Q: The target is a BrnT family toxin from Bradymonadales, possibly just one domain of it: MDTGYIWDERKYLMVQEKHGVTFAEVVDVMESEVSMYFEDPQGNPGRDMCVGPTKEGRMLQVIISDEDLPLYRIVTAFPASKEWQDEFKH

The starting binder is a nanobody: QVQLQESGGGLVQAGGSLTLSCAVSGLTFYRYAMGWFRQAPGKEREFVAAILPIVDRTYYTDSVKGRFTISRDNAKNTVFLQMNSLKPEDTAVYYCAAVRSYRVGLINLEDLYDYWGQGTQVTVSS

The predicted pose of the binder on its target:
């Protein structure tokens, strides 16, 4: 089905090269039943953070933006820090 | 000032339908997960349905699946509960609730939710 998400191609390729994170993994995390959603911890207006596992169990932090509604823009994604992995267990 | 105000409750015969609405103010509505809970006399408040703000996902307690539909209209800051095929056991006060930060797997827990409406009575007669 149509995804509700978009990702700038240049940014996606940079993230994929640096972290090995794919678009499919990010969508899996965002749609996972165990994921958590927070306001962006850096305080950027219009952004949220999702923390959760890929289908393979890798924990990601995903930053999304509402600037392109009705599609959510994926701003970036990367492996979750120890701090956020600990918050997830809580 | 955050306000959640339910409406649309009333008396209806078994098999009938009602639509509940919850108007929300004082929040950036489209960023919140919204839920409906209900409380029958002498019972604990129980989860009915929830709708997530970012992913296109809805959740229902088993007893209402196929009969109730939660939806939202972000332009009107309103969440709805369409209740069809109503049964006497659906009789309760229905509450809407809102939460900003959440774990998806716990969306059915009332303790997750930060803001609550005052409730609207639904009475289903046989």
């Amino acid at each position: 089905m149509d995804t509700g998400y978009i990702w700038d191609e240049r940014k996606y390729l940079m993230v994929q090269e640096k972290h090995g994170v794919t678009f499919a993994e990010v969508v899996d995390v965002m749609e996972s039943e165990v994921s958590m959603y927070f306001e962006d911890p850096q305080g950027n207006p219009g952004r949220d953070m999702c923390v959760g596992p890929t289908k393979e169990g890798r924990m990601l932090q995903v930053i999304i933006s509402d600037e392109d509604l009705p599609l959510y823009r994926i701003v970036t994604a990367f492996p979750a820090s120890k701090e956020w992995q600990d918050e997830f267990k809580h | 000032q955050v306000q959640l105000q339910e409406s649309g409750g009333g008396l209806v015969q078994a098999g009938g339908s009602l639509t509940l609405s919850c108007a929300v103010s004082g929040l950036t509505f489209y960023r919140y997960a919204m839920g409906w809970f209900r409380q029958a006399p002498g019972k604990e408040r129980e989860f009915v349905a929830a709708i997530l703000p970012i992913v296109d996902r809805t959740y229902y307690t088993d007893s209402v699946k196929g009969r109730f539909t939660i939806s939202r209209d972000n332009a009107k800051n309103t969440v709805f509960l369409q209740m069809n095929s109503l049964k006497p056991e659906d009789t309760a006060v229905y509450y809407c609730a809102a939460v900003r930060s959440y774990r998806v797997g716990l969306i059915n827990l009332e303790d997750l939710y930060d803001y609550w409406g005052q409730g609207t009575q639904v009475t289903v007669s046989s």

How does it sit?

A: Structures and outcomes here all come from computation, with no affinity measured. Numbering is sequential along each chain, not an antibody scheme.

In CDR3, the binder's Tyr102, Val104 and Gly105 make backbone-to-backbone hydrogen bonds with the target's Tyr37, Ser35 and Glu33, much like a strand joining a sheet. In CDR2, Ile54 rests against the target's Tyr37, Asp48 and Tyr72. CDR1 reaches the target's Asp66, and binder arginines pair with several acidic residues.

Q: What does R100Y do? This CDR3 arginine forms salt bridges with the target's Glu39 and Asp48.

A: The modelled interaction is essentially unchanged, so the starting design remains the incumbent. Tyrosine lies against both acids and hydrogen-bonds to Asp48, which may make up for the lost charge.

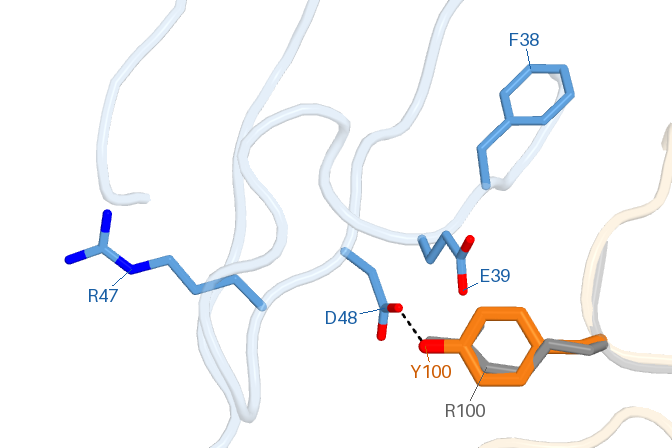
R100Y near the target's Phe38, Glu39, Arg47 and Asp48, with the old side chain gray, the new one orange and target residues blue. In every panel, a dashed line is a polar contact in that particular model; the description keeps to bonds found in a majority of the models.

Q: And Y59W, where the CDR2 tyrosine only grazes the target's Glu33?

A: It comes out behind in the prediction. Tryptophan packs against Glu33 and the binder's Asp56 gains a backbone hydrogen bond to the target's Thr3, but the binder's Tyr30 leaves the target's Leu69. The larger ring may shift the fit.

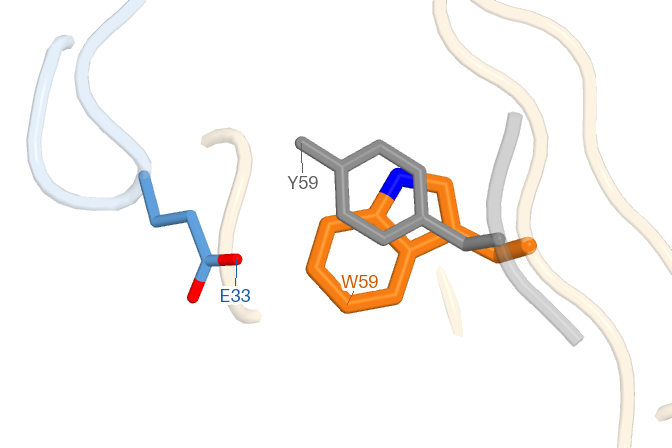
Y59W beside the target's Glu33.

Q: What about I54Y with Y59F? Ile54 sits against the target's Tyr37, Asp48 and Tyr72, while Tyr59 brushes Glu33.

A: The modelled interaction gets much weaker, and no reliable binding arrangement emerges. Tyrosine might be too bulky for position 54, but the edits cannot be judged separately.

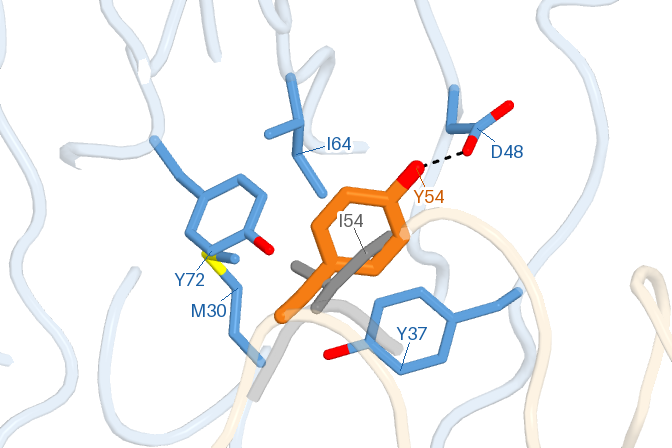
I54Y among the target's Met30, Tyr37, Asp48, Ile64 and Tyr72.

Q: In CDR2, Pro53 makes only faint contact with the target's Tyr72. How does P53N fare?

A: This candidate comes out ahead in the prediction and becomes the incumbent. Asparagine is just as marginal against Tyr72, and the binder's Val55 loses its packing on the target's Glu31, so the contacts don't explain the gain. Removing proline's ring may let the loop settle better.

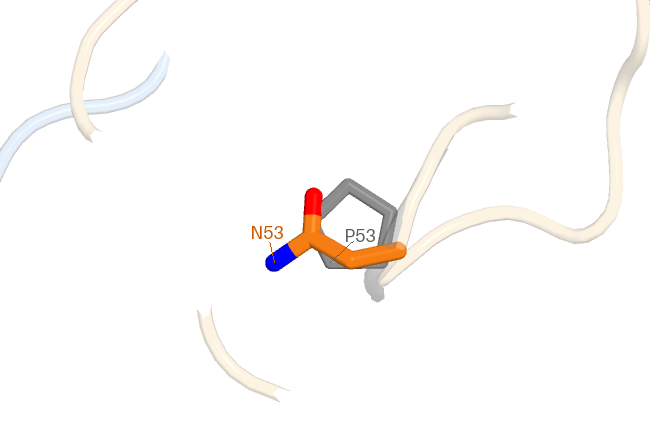
P53N, with no target residue close enough to draw.

Q: Leu106 in CDR3 has no consistent partner on the target. What happens with L106R?

A: The prediction stays level, and the edit is not kept. Arginine hydrogen-bonds to the backbone of the target's last residue, His90, but an exposed bond at a chain end may be worth little.

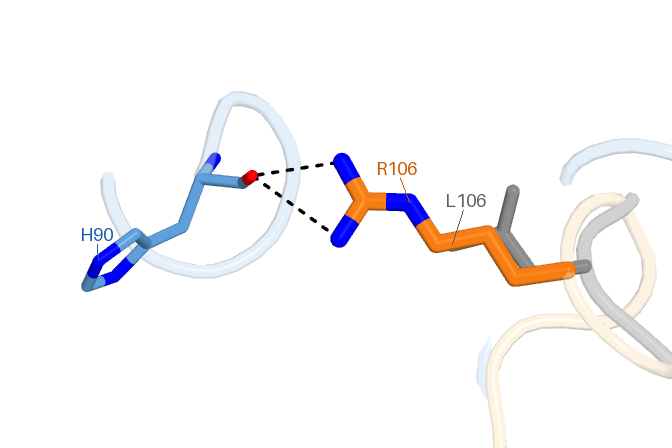
L106R near the target's His90.

Q: The binder's Val55, in CDR2, lightly touches the target's Tyr5, Met30, Glu31 and Tyr37. What of V55G?

A: Predicted binding weakens. Glycine holds no lasting contact, and the binder's Ile54 comes off the target's Asp48, though Asn53 and Arg57 gain hydrogen bonds to the target's Tyr72 and Met30. Valine probably helps by filling space or restraining the loop.

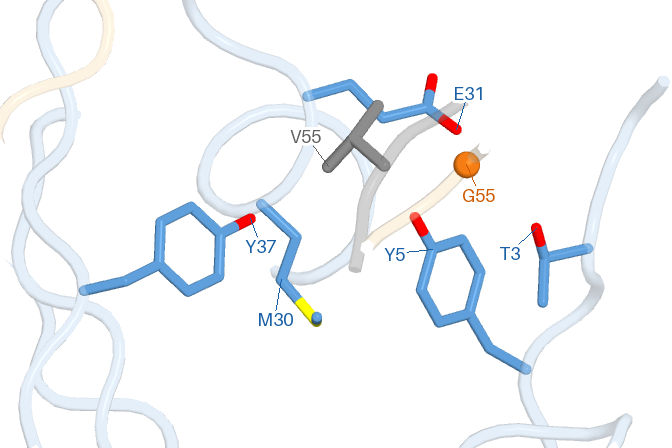
V55G with the target's Thr3, Tyr5, Met30, Glu31 and Tyr37.

Q: And I54L? In the incumbent, Ile54 nestles among the target's Tyr37, Asp48, Ile64 and Tyr72.

A: It falls far behind in the prediction, although leucine touches the same residues. Elsewhere, the binder's Asn53 gains a backbone bond to the target's Tyr72, Arg57 stops packing on the target's Glu31, and Asp56 approaches the like-charged target Asp2. Since leucine and isoleucine differ in branching rather than size, shape seems to matter here.

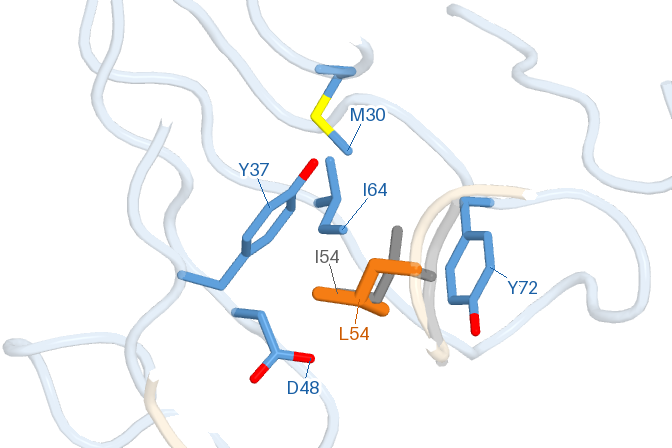
I54L among the target's Met30, Tyr37, Asp48, Ile64 and Tyr72.

Q: The binder's Tyr102 packs against the target's Tyr37 and pairs with its backbone. What does Y102F do?

A: The modelled interaction gets weaker. Phenylalanine keeps both contacts, while the binder's Val55 regains the target's Glu31 and Arg31 loses the target's Gly46. The hydroxyl appears useful, though no contact shows why.

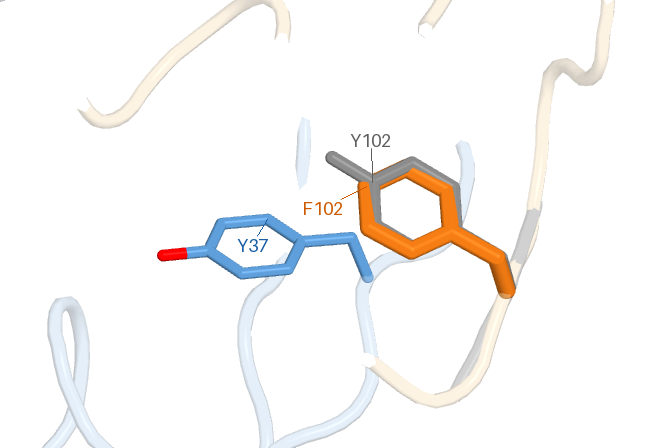
Y102F against the target's Tyr37.

Q: And Y102L, replacing that same ring against the target's Tyr37?

A: Predicted binding drops sharply, with no dependable placement of the nanobody. A flat aromatic face may be needed to support the backbone pairing, and leucine lacks one.

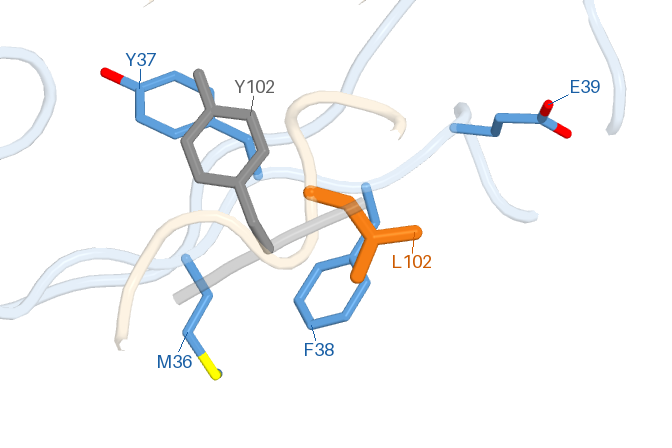
Y102L laid onto the earlier design's pose, with the target's Met36, Tyr37, Phe38 and Glu39.

Q: Next door in CDR3, Ser101 lies against the target's Phe38. How does S101T do?

A: The prediction puts it behind the incumbent. Threonine still meets Phe38, and the binder's Val55 picks up the target's Glu31, so no lost contact accounts for it. A branch so near the backbone may fit poorly.

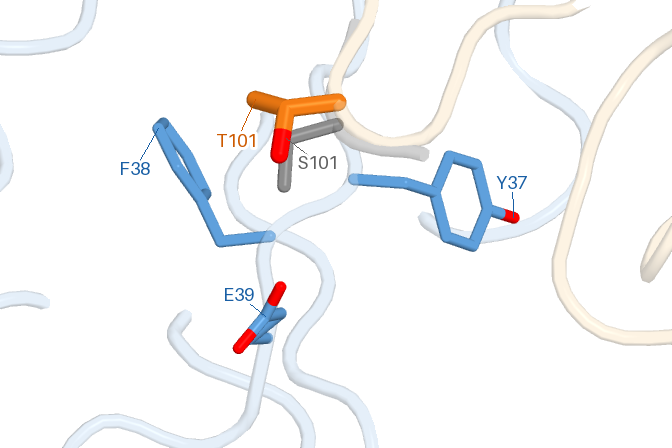
S101T beside the target's Tyr37, Phe38 and Glu39.

Q: Suppose S101T comes with R103K. Ser101 touches the target's Phe38, and Arg103 packs on its Met36 and His90 while bonding to the Glu87 backbone.

A: The pair gives a weaker modelled interaction. Threonine keeps Phe38, and lysine keeps the packing but bonds to the His90 backbone instead. S101T already loses ground alone, so lysine evidently does not rescue it, and its own effect is unclear.

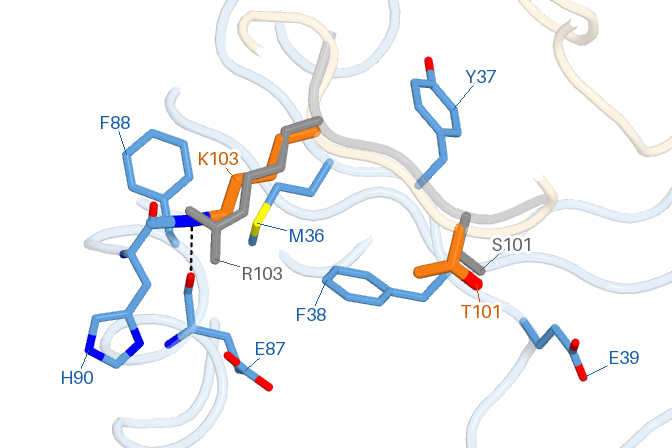
R103K and S101T with the target's Met36, Tyr37, Phe38, Glu39, Glu87, Phe88 and His90.

Q: What about S101N, at the same serine facing the target's Phe38?

A: The modelled interaction gets stronger, and this candidate, carrying P53N and S101N, is now the incumbent. Asparagine stays against Phe38 and adds a hydrogen bond to the target's Glu39 backbone. Its amide probably reaches a partner that serine and threonine are too short for.

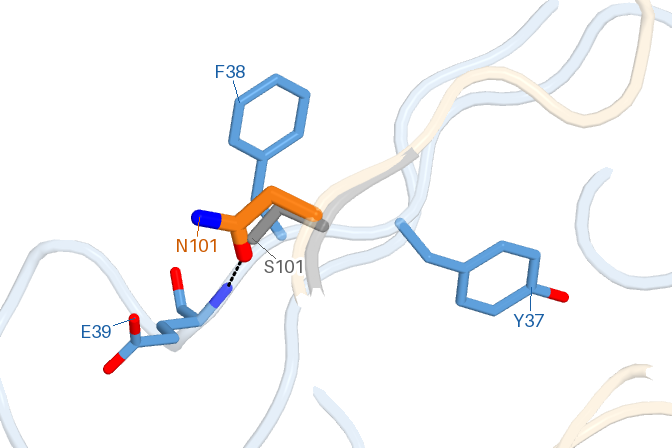
S101N beside the target's Tyr37, Phe38 and Glu39.

Q: How do N53P and L112D fare together? Asn53 skims the target's Tyr72, and Leu112 in CDR3 has no regular target contact.

A: They come out well behind in the prediction. Neither new residue holds on to the target, the binder's Ile54 loses the target's Ile64, and Arg103 loses its bond to the target's Glu87 backbone. A cost from restoring proline would fit the earlier result at 53, but the aspartate could also contribute.

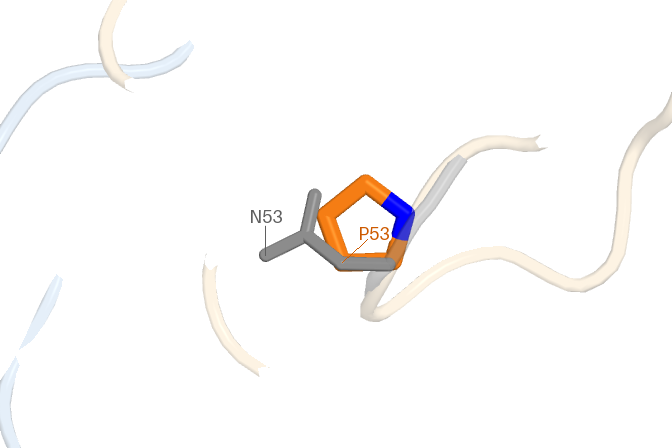
N53P, with no target residue within drawing range.

Q: Now Y30V with N53I. Tyr30 in CDR1 hydrogen-bonds to the target's Asp66 and packs on it and Leu69, while Asn53 grazes Tyr72.

A: The computed interaction is far weaker. Valine keeps Leu69 and makes a backbone bond to Tyr72 but gives up Asp66, and isoleucine only brushes the target's Thr3 and Tyr72. Neighbouring contacts rearrange, with the binder's Ile54 leaving the target's Asp48. Losing the Asp66 bond is a plausible cause, though either edit could be responsible.

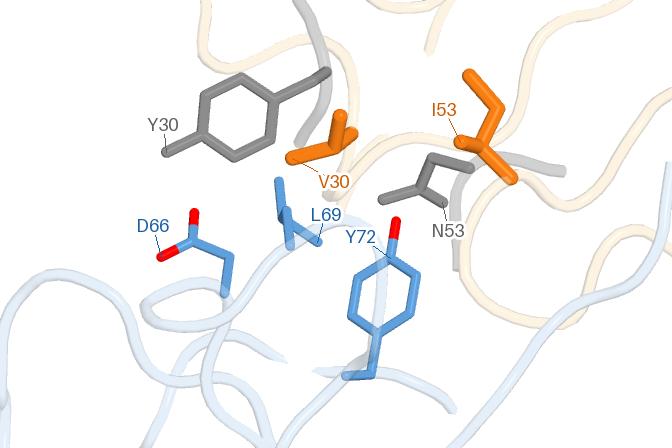
Y30V and N53I with the target's Asp66, Leu69 and Tyr72.

Q: And Y30R with Y102F, changing the tyrosine on the target's Asp66 and Leu69 along with the one on its Tyr37?

A: This candidate trails by a wide margin in the prediction. Arginine forms a salt bridge with Asp66 but loses the packing there and on Leu69, while phenylalanine keeps the Tyr37 contacts. Charge may be a poor substitute for the ring at 30, though Y102F clouds the comparison.

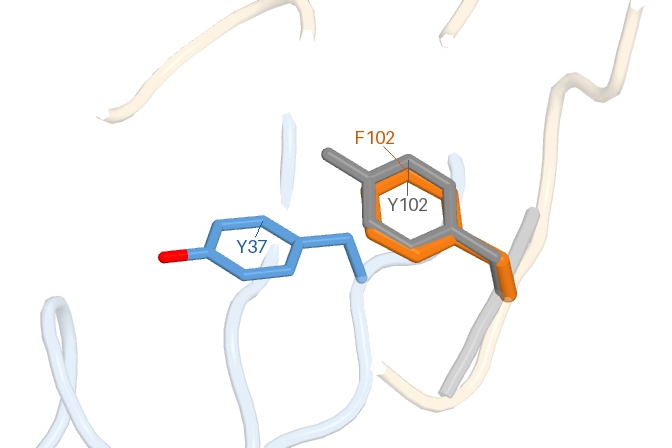
Y102F next to the target's Tyr37.

Q: What does Y102F do alone in this incumbent, where Tyr102 still packs and pairs with the target's Tyr37?

A: Once again the modelled interaction weakens with those contacts intact. The binder's Val55 gains the target's Met30, and Asp56 nears the target's Asp2, which could repel it. The loss is smaller than with Y30R included, suggesting that the arginine carries a cost of its own.

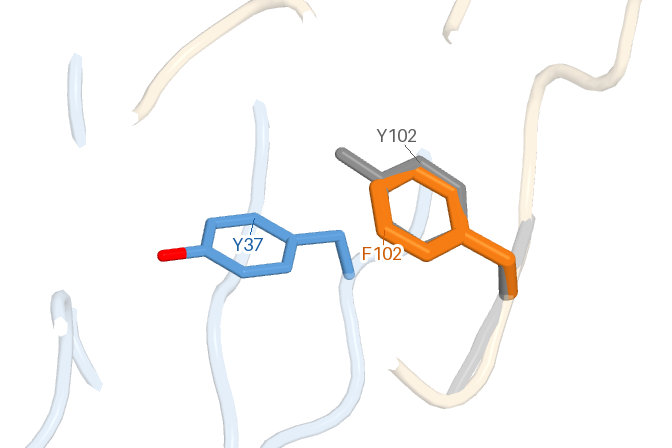
Y102F with the target's Tyr37.

Q: Asn101 rests on the target's Phe38 and bonds to the Glu39 backbone. What happens with N101H?

A: Predicted binding is much weaker, and the complex has no trustworthy arrangement. Histidine can form hydrogen bonds too, but its ring may be too large or rigid for this spot.

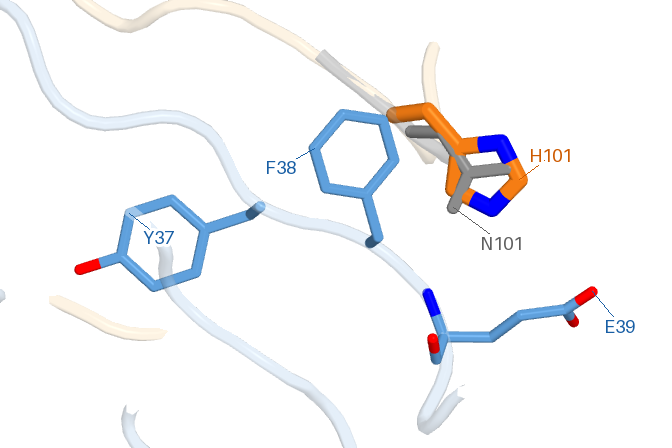
N101H by the target's Tyr37, Phe38 and Glu39.

Q: What about L106R with L112D? Neither CDR3 leucine is in steady contact with the target.

A: The combination comes out ahead in the prediction and takes over as incumbent. Arg106 bonds to the target's His90 backbone, while Asp112 makes no lasting target contact and might act through the loop's shape. L106R was neutral in an earlier background and L112D never appears alone, so the credit belongs to the pair.

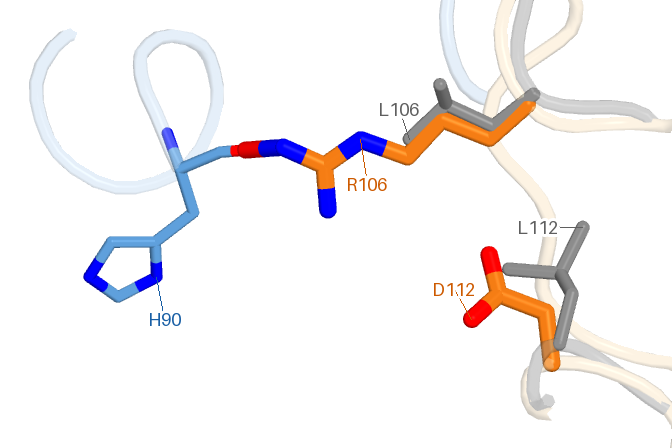
L106R and L112D with the target's His90.

Q: And N101F, replacing the asparagine that meets the target's Phe38 and the Glu39 backbone?

A: The modelled interaction gets far weaker. Phenylalanine spreads across the target's Tyr37, Phe38 and Glu39 but loses the hydrogen bond. Despite small gains elsewhere, the binder's Ile54 leaves the target's Asp48, Arg100 stops packing on Glu39, and Arg57 loses its salt bridge with Glu31. As with histidine, a ring probably crowds the site.

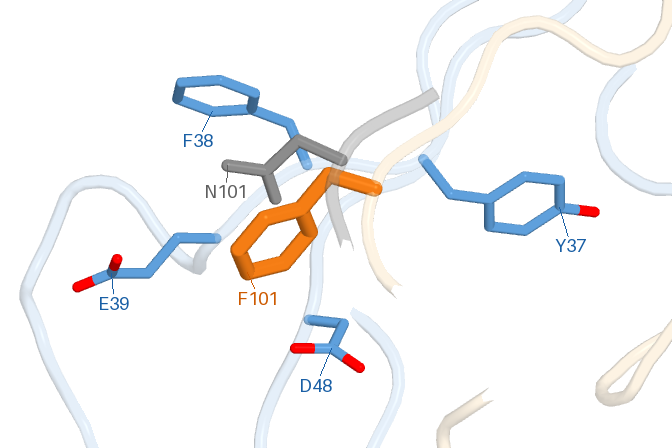
N101F with the target's Tyr37, Phe38, Glu39 and Asp48.

Q: Which design is best overall?

A: The one carrying P53N, S101N, L106R and L112D, which comes out far ahead of the start in the prediction and has a confidently modelled interface. Its sequence is: QVQLQESGGGLVQAGGSLTLSCAVSGLTFYRYAMGWFRQAPGKEREFVAAILNIVDRTYYTDSVKGRFTISRDNAKNTVFLQMNSLKPEDTAVYYCAAVRNYRVGRINLEDDYDYWGQGTQVTVSS

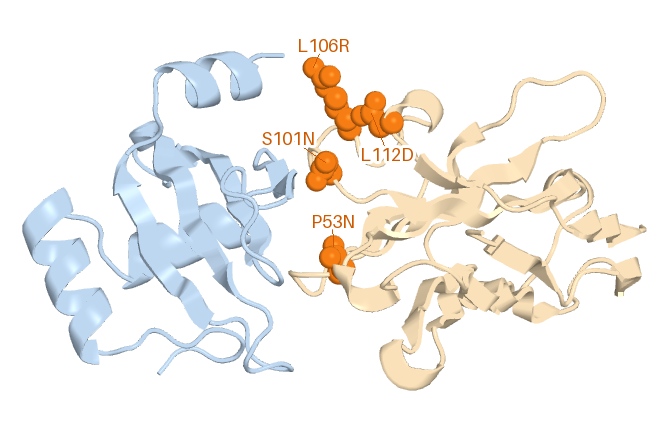
The whole final complex, with the target pale blue, the binder pale orange and side chains that differ from the start as orange spheres.

Q: What does this target want from a binder?

A: The predictions favor a CDR3 that pairs its backbone with the target's Glu33, Ser35 and Tyr37. Along that stretch they prefer tyrosine at binder position 102, against Tyr37, and asparagine at 101, a compact polar residue that reaches the Glu39 backbone. Arginine or tyrosine at 100 can serve the target's Asp48. Arg103 reaches the target's C-terminal end, as does Arg106, which is favored in combination with Asp112.

In CDR2, they favor isoleucine at 54, among the target's Tyr37, Asp48, Ile64 and Tyr72, with asparagine rather than proline at 53 and valine rather than glycine at 55. In CDR1, tyrosine at 30 offers both a hydrogen bond to the target's Asp66 and packing on Leu69. The binder's Arg31 and Arg57 meet the target's acids, though neither is tested by an edit.

The predictions argue against threonine or rings at 101, phenylalanine and especially leucine at 102, leucine at 54 and tryptophan at 59. On this surface, side-chain shape and well-placed hydrogen bonds appear to count for more than added bulk.